# Reading a nanobody interface on an anti-sigma factor antagonist

The surface this nanobody covers is made mostly of helices, with a little adjoining loop. It mixes hydrophobic side chains and small alanines with serines and a few charged residues, and it belongs to an anti-sigma factor antagonist from a Rhodospirillaceae bacterium.

Target sequence: MEMNLEEVGSISRFILNGKLDAKGAEQIELRFTAAVSGRTKVAIDLAAVDYISSIGIRILVVAGKTVARRGGKLVMFSASETVAKILMAAGVTDFLPLLEDWAAASQSFA

Starting nanobody: EVQLVESGGGLVQAGGSLRLSCVASGILTDDTLLAWYRQPPGNERDWVATIVEDLTLYADSVKGRFTVSRDNAKNTLYLQMNSLEPEDTATYYCWDFDENIWGQGTLVTVSS

Folding the sequences together gives this model.
Amino acid sequence: MEMNLEEVGSISRFILNGKLDAKGAEQIELRFTAAVSGRTKVAIDLAAVDYISSIGIRILVVAGKTVARRGGKLVMFSASETVAKILMAAGVTDFLPLLEDWAAASQSFA
Amino acid sequence: EVQLVESGGGLVQAGGSLRLSCVASGILTDDTLLAWYRQPPGNERDWVATIVEDLTLYADSVKGRFTVSRDNAKNTLYLQMNSLEPEDTATYYCWDFDENIWGQGTLVTVSS
Repeated sequence: MEMNLEEVGSISRFILNGKLDAKGAEQIELRFTAAVSGRTKVAIDLAAVDYISSIGIRILVVAGKTVARRGGKLVMFSASETVAKILMAAGVTDFLPLLEDWAAASQSFA
Repeated sequence: EVQLVESGGGLVQAGGSLRLSCVASGILTDDTLLAWYRQPPGNERDWVATIVEDLTLYADSVKGRFTVSRDNAKNTLYLQMNSLEPEDTATYYCWDFDENIWGQGTLVTVSS
């Protein structure tokens, strides 16, 4: 699991690549949590994410709650069908918006 | 092999409370993602609540009224349901995300 941060205007785009399973989460969690801290417009790019486990779900939801406590918003976008179904089944999409693509994600902060 | 068994359902008047239990035959850990779903009569299963570690999520329709919790020492997941409404009438199921295992369900009927 790899993570890259790209600032696009006022929006922080977190680009995830690989499997956000127990091992993937361990590899990025400290960097991800630290980078999300203090940001209010966070977009998680899931286009290169193959799978999300229970621990991966926890990391995303905790980040979403952290951003929301600051009055901000965390959205996800470009999930595969498999990843989208995982997120919906666990109830995450009722809390964190899952959007079609970057255009929709960037517009959600307008 | 993990099996899940729900209990605690029954008939209750609107405004009442019930506590549902889901007992796992295997060992539950904090990393286990567990959820409650419900299936109203003639409808599909709807997500109700999720718990993983100390993180909890709730459907908007139950926020503030329902509380999910677990006791790993007893291998048990709970759903405390307060201020029940007739629309809460459903068969309630617990679900283990990682094993993709469902319980058999417990019926809750809320009368007006």

All structures and binding effects described here are computed, not measured. Residues are numbered sequentially along each chain, without an antibody numbering scheme. Each design makes one or two swaps in the parent, the best binder up to that point.

At the outset, the binder's CDR1 loop meets target S54, I55 and I57, while CDR2 lies along target R58, V61 and K65 and reaches A90 and F95. CDR3 covers target S53, S54, I57, I86 and A89. Framework residues Y37 and W47 meet target A89, G91 and D94.

## Design 1

What does W95F, in CDR3, do to binding?

Prediction: The swap is predicted to diminish binding. Binder W95 rests against target A89, whereas phenylalanine meets target S54 in a shifted pose. Binder F97 also loses target S53 and I86, though it gains A90. The larger tryptophan ring may help seat the nanobody, and the parent keeps it.

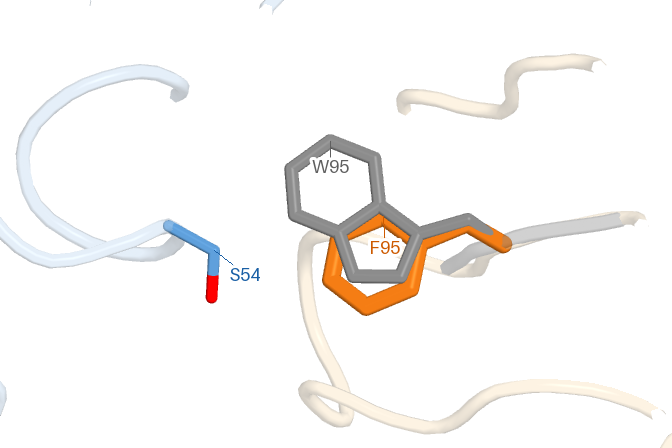
W95F near target S54, with the old binder laid onto the new pose; in close-ups the old side chain is gray, the new one orange and target residues blue. Here and below, any dashes link polar atoms that lie close in one sampled model; some don't hold up in repeat predictions, and the text doesn't count them.

## Design 2

How does the binder fare with E53G in CDR2?

Prediction: A boost in binding is predicted, and this design becomes the parent. Binder E53 lies against target R58 and forms a salt bridge with it. Glycine gives up both interactions, while binder L55 gains target V62. Exposed salt bridges often contribute little, and glycine's flexibility may let the loop settle more comfortably.

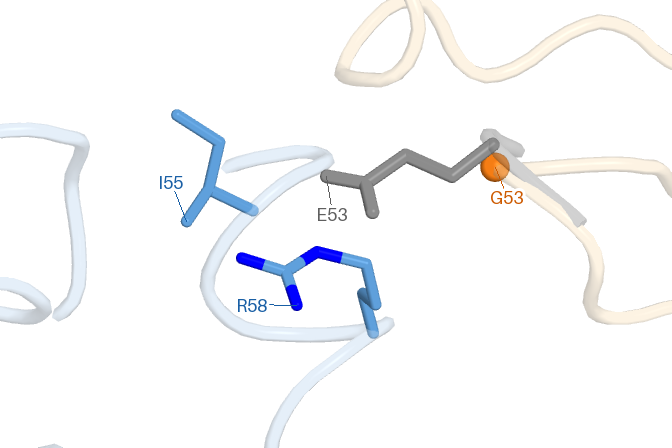
E53G with target I55 and R58.

## Design 3

What follows from pairing L33R in CDR1 with L55N in CDR2?

Prediction: The pair is predicted to diminish binding sharply, so the parent stands. Binder L33 normally touches target S54, I57 and A90, and binder L55 lies along target R58, V61, V62 and K65. The variant cannot be placed reliably on the target. Putting charged or polar groups into two largely hydrophobic contacts is a plausible cause, but either swap could be responsible.

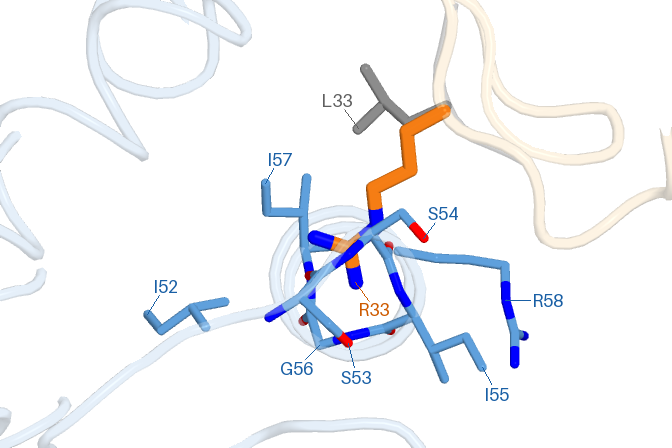
L33R near target S54, I57 and R58, with the variant laid onto the earlier design's pose.

## Design 4

How do F97N and D98E, neighbors in CDR3, affect binding?

Prediction: Together they are predicted to diminish binding, and neither is kept. Binder F97 covers target S53, S54, I57 and I86, while asparagine offers only a hydrogen bond to S54. Binder E98 preserves the aspartate's hydrogen bonds to that serine. Lost hydrophobic cover at 97 seems the likelier cause, although the pair does not isolate it.

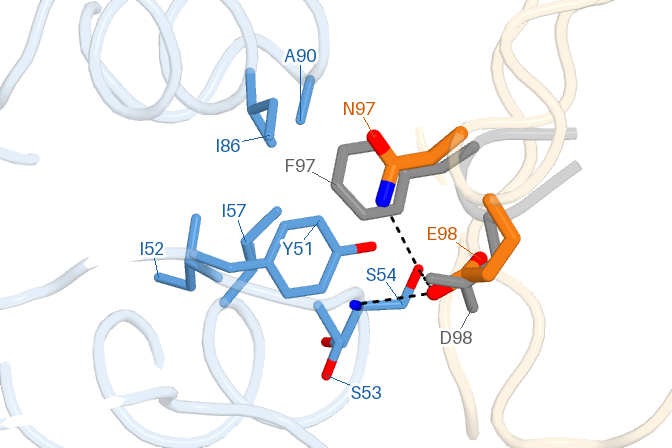
F97N and D98E with target S53, S54, I57 and I86.

## Design 5

What happens with F97S alone in CDR3?

Prediction: Binding is expected to diminish, and the parent is unchanged. Serine only grazes target I57 and I86, where the phenylalanine ring makes firm contact, and binder L55 slips away from target R58 and V62. This suggests that the two target isoleucines need a substantial nonpolar partner.

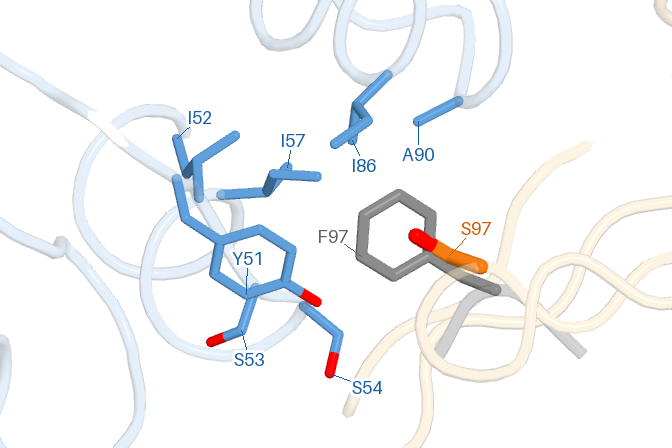
F97S with target S54, I57 and I86.

## Design 6

What comes of D30Q in CDR1 together with V52I in CDR2?

Prediction: These swaps are predicted to boost binding, and both pass into the new parent. Binder D30 has no lasting contact with the target, while glutamine brushes target R58. Binder position 52 leans on that arginine both before and after. Isoleucine's extra carbon may fit better against the arginine's nonpolar stem, but the contacts change too little to assign credit.

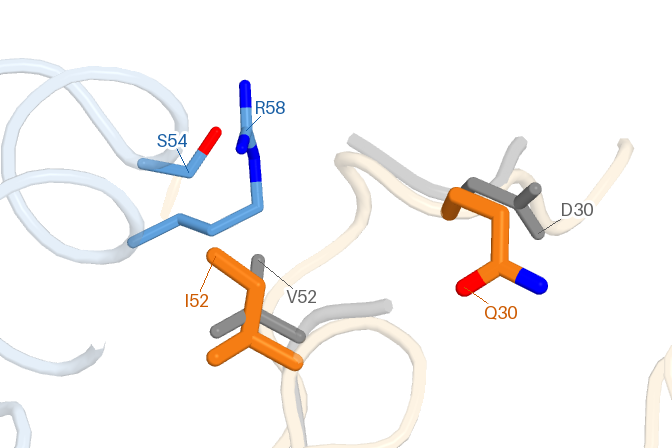
V52I and D30Q with target S54 and R58.

## Design 7

How does F97L in CDR3 compare with the parent?

Prediction: Computed binding is essentially unchanged, so the parent keeps F97. Leucine holds target I86 but gives up the ring's contacts with S53, S54 and I57. Meanwhile binder D98 nestles against target S54 and adds a hydrogen bond to its backbone. Unlike serine, leucine apparently supplies enough hydrophobic bulk.

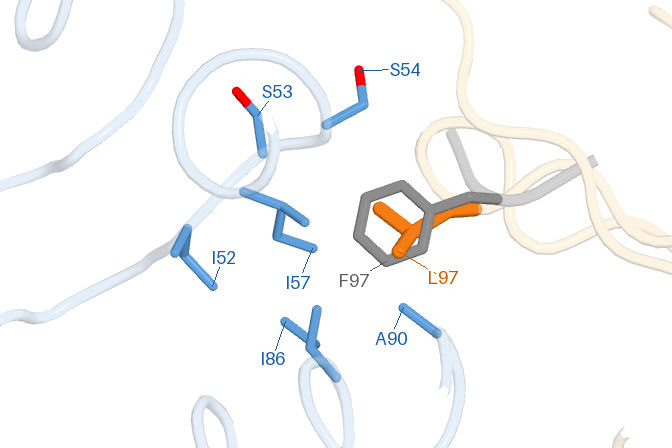
F97L with target S53, S54, I57 and I86.

## Design 8

What is the effect of two tyrosines, L55Y in CDR2 and D98Y in CDR3?

Prediction: A steep drop in binding is predicted, and both swaps are discarded. Binder Y55 retains target V62 and K65 but loses leucine's contacts with R58 and V61. Binder Y98 forfeits the hydrogen bond to target S54 and finds no stable replacement. The rings may be too bulky for these sites, though their separate costs are unknown.

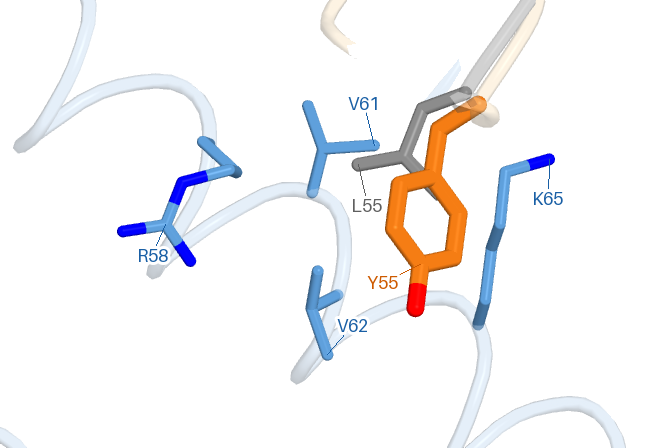
L55Y with target R58, V61, V62 and K65.

## Design 9

What if L55V in CDR2 accompanies F97L in CDR3?

Prediction: The combination is predicted to boost binding and becomes the parent. Binder V55 keeps target V61 and K65 while releasing R58 and V62. Binder L97 touches target S54 and I86, and binder D98 gains a hydrogen bond to the S54 backbone. Since F97L alone is neutral on the same parent, the gain points to valine or to its pairing with leucine. A compact side chain may sit more easily against this helix, despite touching less of it.

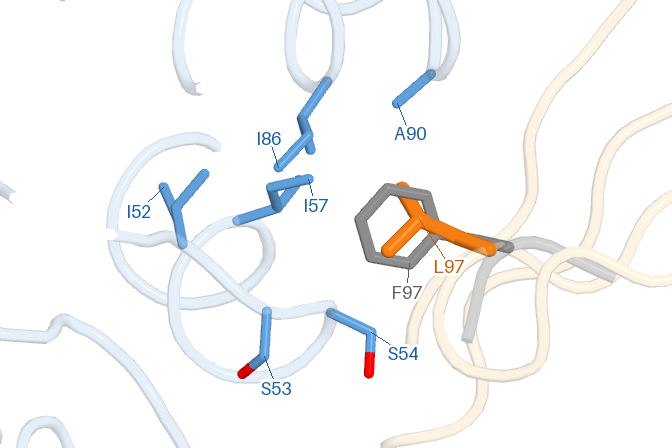
F97L with target S54, I57 and I86.

## Design 10

How does binding respond to Q30D in CDR1 plus D98N in CDR3?

Prediction: Little change is predicted, and the parent stays. Binder position 30 loses its faint touch on target R58. Binder N98 still hydrogen-bonds to target S54, though no longer to its backbone. The parent's salt bridge from binder D31 to target R58 also disappears, while binder T56 gains a backbone hydrogen bond to target K65. These small exchanges may cancel out.

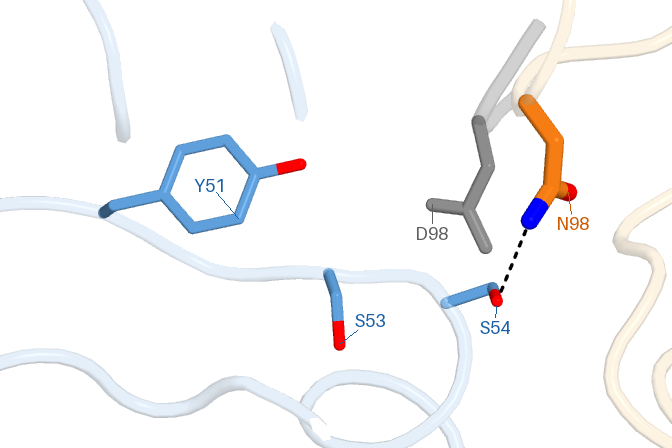
D98N with target Y51, S53 and S54.

## Design 11

Where do G53M in CDR2 and L97F in CDR3 take the binder?

Prediction: They are predicted to diminish binding and are not carried forward. Methionine lies against target R58, which glycine only skims, and phenylalanine adds contact with target S53. However, binder D98 loses its hydrogen bond to the target S54 backbone, and the salt bridge to target R58 passes from binder D31 to binder D54. Either larger side chain may disturb its neighbors.

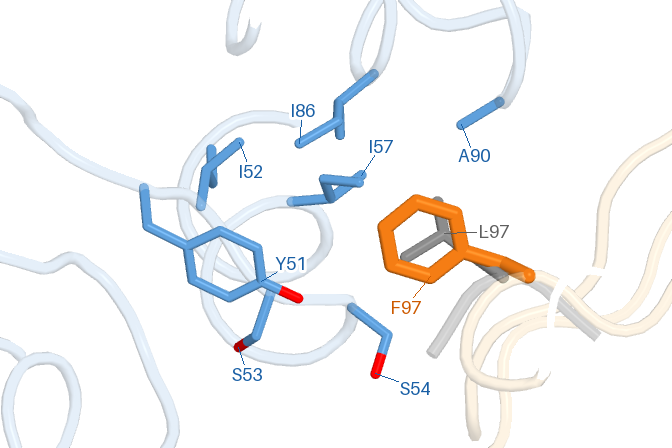
L97F with target S53, S54, I57 and I86.

## Design 12

What results from I52D in CDR2 combined with W95F in CDR3?

Prediction: Modelled binding diminishes greatly, leaving the parent in place. Binder I52 normally sits against target S54 and R58, and binder W95 against target A89, but no dependable pose emerges for the variant. W95F is already unfavorable in an earlier parent. Aspartate may add the cost of burying a charge, even with an arginine nearby.

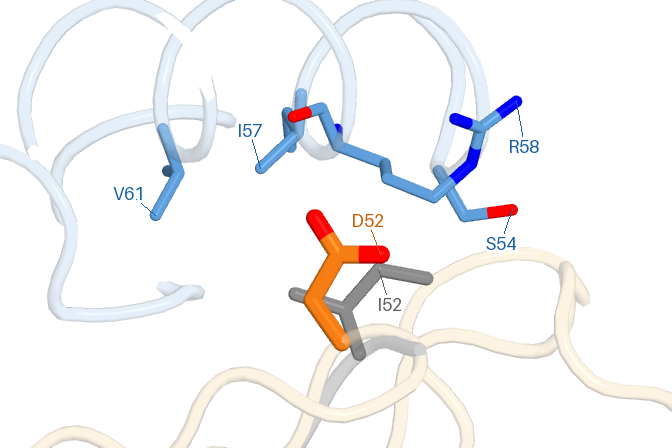
I52D near target S54, I57, R58 and V61, with the variant laid onto the earlier design's pose.

## Design 13

And if the same CDR2 and CDR3 positions receive I52V and W95M?

Prediction: This pair is predicted to diminish binding severely and is set aside. Binder V52 keeps the isoleucine's contacts with target S54 and R58, but M95 loses target A89 and settles on nothing else. Binder L33 also parts from target S54 and I57. Because valine serves in earlier parents, suspicion falls mainly on replacing the broad, rigid tryptophan with a flexible chain.

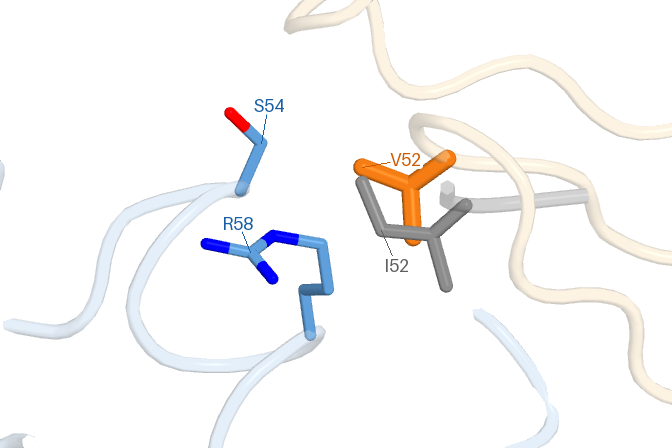
I52V with target S54 and R58.

## Design 14

What do D31S in CDR1 and L57F in CDR2 do together?

Prediction: Binding is expected to hold about level, and the parent is retained. Binder S31 preserves the backbone hydrogen bond to target S54 and the contact with I55, and trades the R58 salt bridge for a hydrogen bond. Binder F57 keeps target V92 and F95 and adds V61. This hydrophobic patch seems to have room for a ring, with no net gain in this pairing.

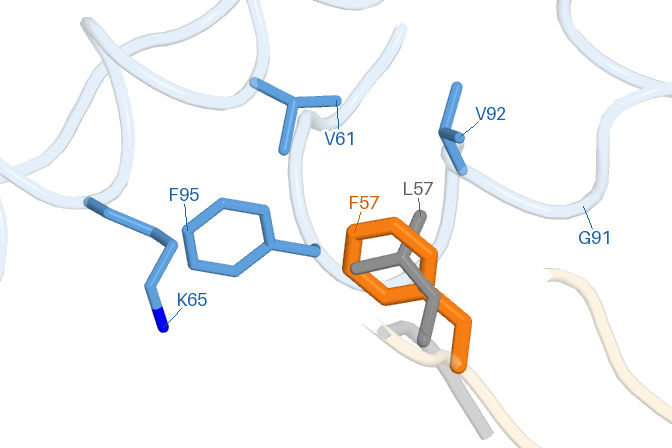
L57F with target V61, V92 and F95.

## Design 15

How does D31S in CDR1 fare alongside T50A in CDR2?

Prediction: Diminished binding is predicted, so neither swap is adopted. Alanine lacks the hydroxyl with which binder T50 can hydrogen-bond to the target A90 backbone, and it makes only glancing contact there. Binder S31 keeps target I55 but here loses S54 and R58. As D31S is tolerated in design 14, T50A is the likelier cause, though it is not tested alone.

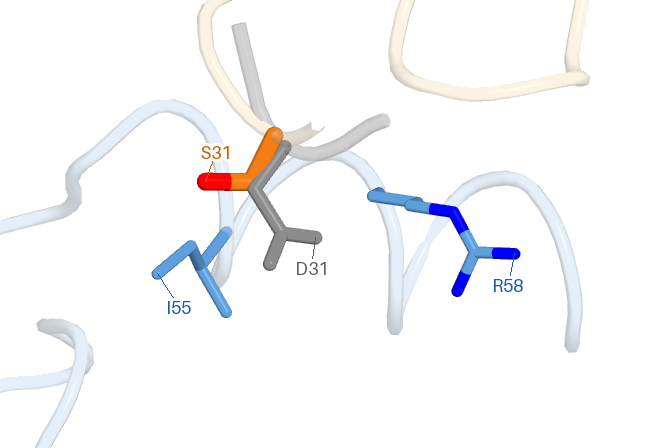
D31S with target I55 and R58.

## Design 16

What does D98N in CDR3 do by itself?

Prediction: Computed binding scarcely moves, and the parent keeps D98. Asparagine retains a hydrogen bond to target S54 while losing the backbone bond and the close fit against it. As in design 10, binder D31 loses its salt bridge to target R58 and binder T56 reaches target K65. A negative charge at 98 appears dispensable.

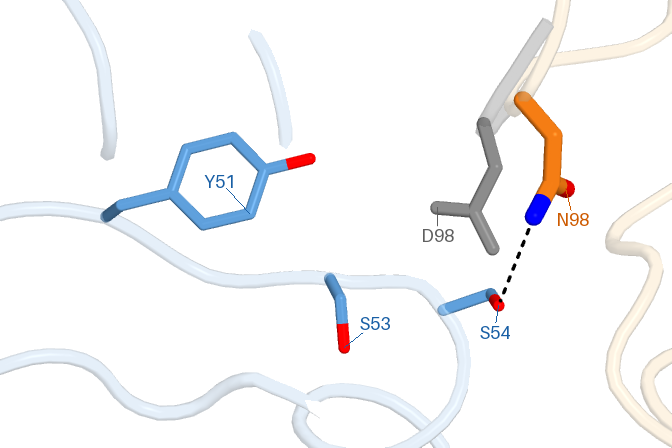
D98N with target Y51, S53 and S54.

## Design 17

What is the outcome of T32N in CDR1?

Prediction: The swap is predicted to diminish binding and is dropped. Binder T32 makes no persistent target contact, and asparagine only just reaches target S54. Next door, however, binder D31 loses its backbone hydrogen bond to that serine. Threonine may therefore contribute indirectly, by shaping the loop.

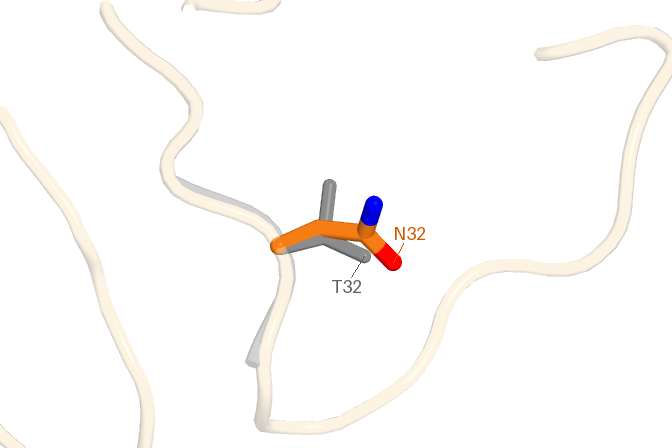
T32N, with no target residue close enough to be drawn.

## Design 18

What happens when Q30D in CDR1 and L97F in CDR3 restore two starting residues?

Prediction: The reversal is predicted to diminish binding, and the parent remains. Binder position 30 loses its light contact with target R58. Binder F97 regains target S53 and I57, but binder D98 loses its snug fit and backbone hydrogen bond with target S54. Q30D is tolerated in design 10, and the same bond vanishes in design 11. Both observations suggest that leucine suits this parent better by leaving room for D98.

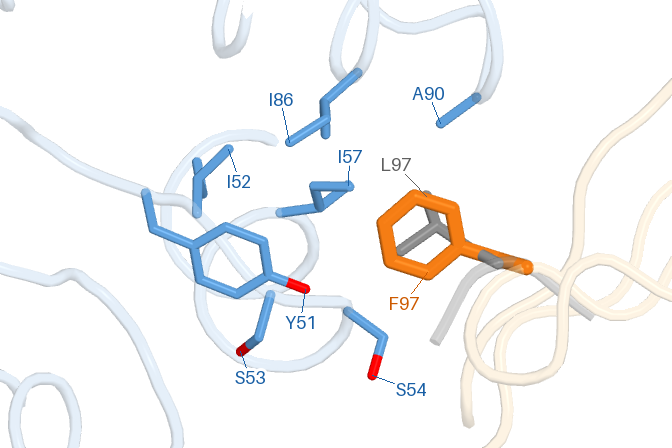
L97F with target S53, S54, I57 and I86.

## Design 19

How does the interface take L33Y in CDR1?

Prediction: Binding is predicted to diminish drastically, and the swap is not kept. Tyrosine preserves leucine's contacts with target S54, I57 and A90, and even adds a hydrogen bond to the A90 backbone. Yet binder L57 loses target V92, binder L97 loses target I86, and binder D98 fits less closely against target S54. A larger ring in the middle of the interface may push surrounding contacts apart.

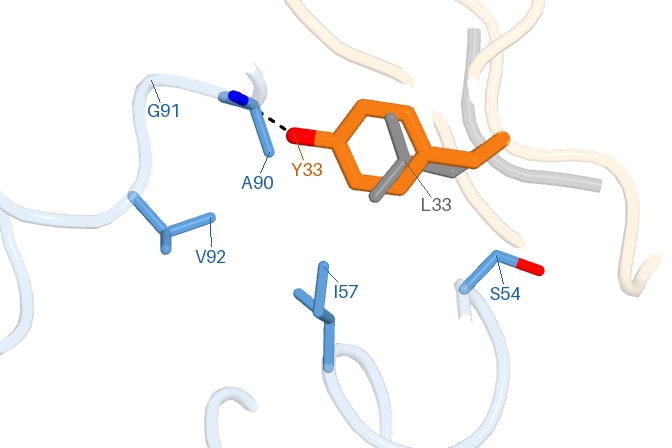
L33Y with target S54, I57, A90 and V92.

## The resulting nanobody

The best binder overall is design 9, which carries D30Q, V52I, E53G, L55V and F97L. It is predicted to bind far better than the starting nanobody, and its interface is modelled with confidence.

Final sequence: EVQLVESGGGLVQAGGSLRLSCVASGILTQDTLLAWYRQPPGNERDWVATIIGDVTLYADSVKGRFTVSRDNAKNTLYLQMNSLEPEDTATYYCWDLDENIWGQGTLVTVSS

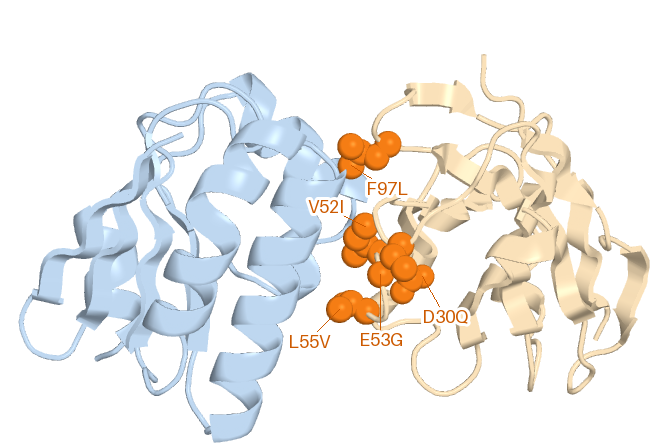
The whole final complex, with the target pale blue, the binder pale orange and side chains that differ from the start shown as orange spheres.

## What this target wants

The predictions favor a hydrophobic center of well-matched size. On the binder, that means leucine at 33 against target S54, I57 and A90, tryptophan at 95 over target A89, and leucine at 97 against target I86, although phenylalanine does as well there in an earlier parent. In CDR2, they favor isoleucine at 52 beside target R58, glycine at 53 and a compact valine at 55 against target V61 and K65. Leucine or phenylalanine at binder 57 covers target V92 and F95.

Around this center, the favored designs hydrogen-bond from binder Y37 and T50 to the backbone of target A89 and A90, and from binder 31 and 98 to target S54. Binder 98 accepts aspartate or asparagine, and salt bridges to target R58 appear optional. Binder W47 rests on target G91 and D94, but neither it nor Y37 is varied.

The predictions argue against replacing binder W95 or T32, putting tyrosine at 33, or placing a small polar residue at 97. With less certainty, because the swaps come in pairs, they disfavor charge at 33 or 52, alanine at 50, asparagine or tyrosine at 55, and tyrosine at 98. Throughout, they favor side chains that let their neighbors keep a good fit over those that merely add contacts of their own.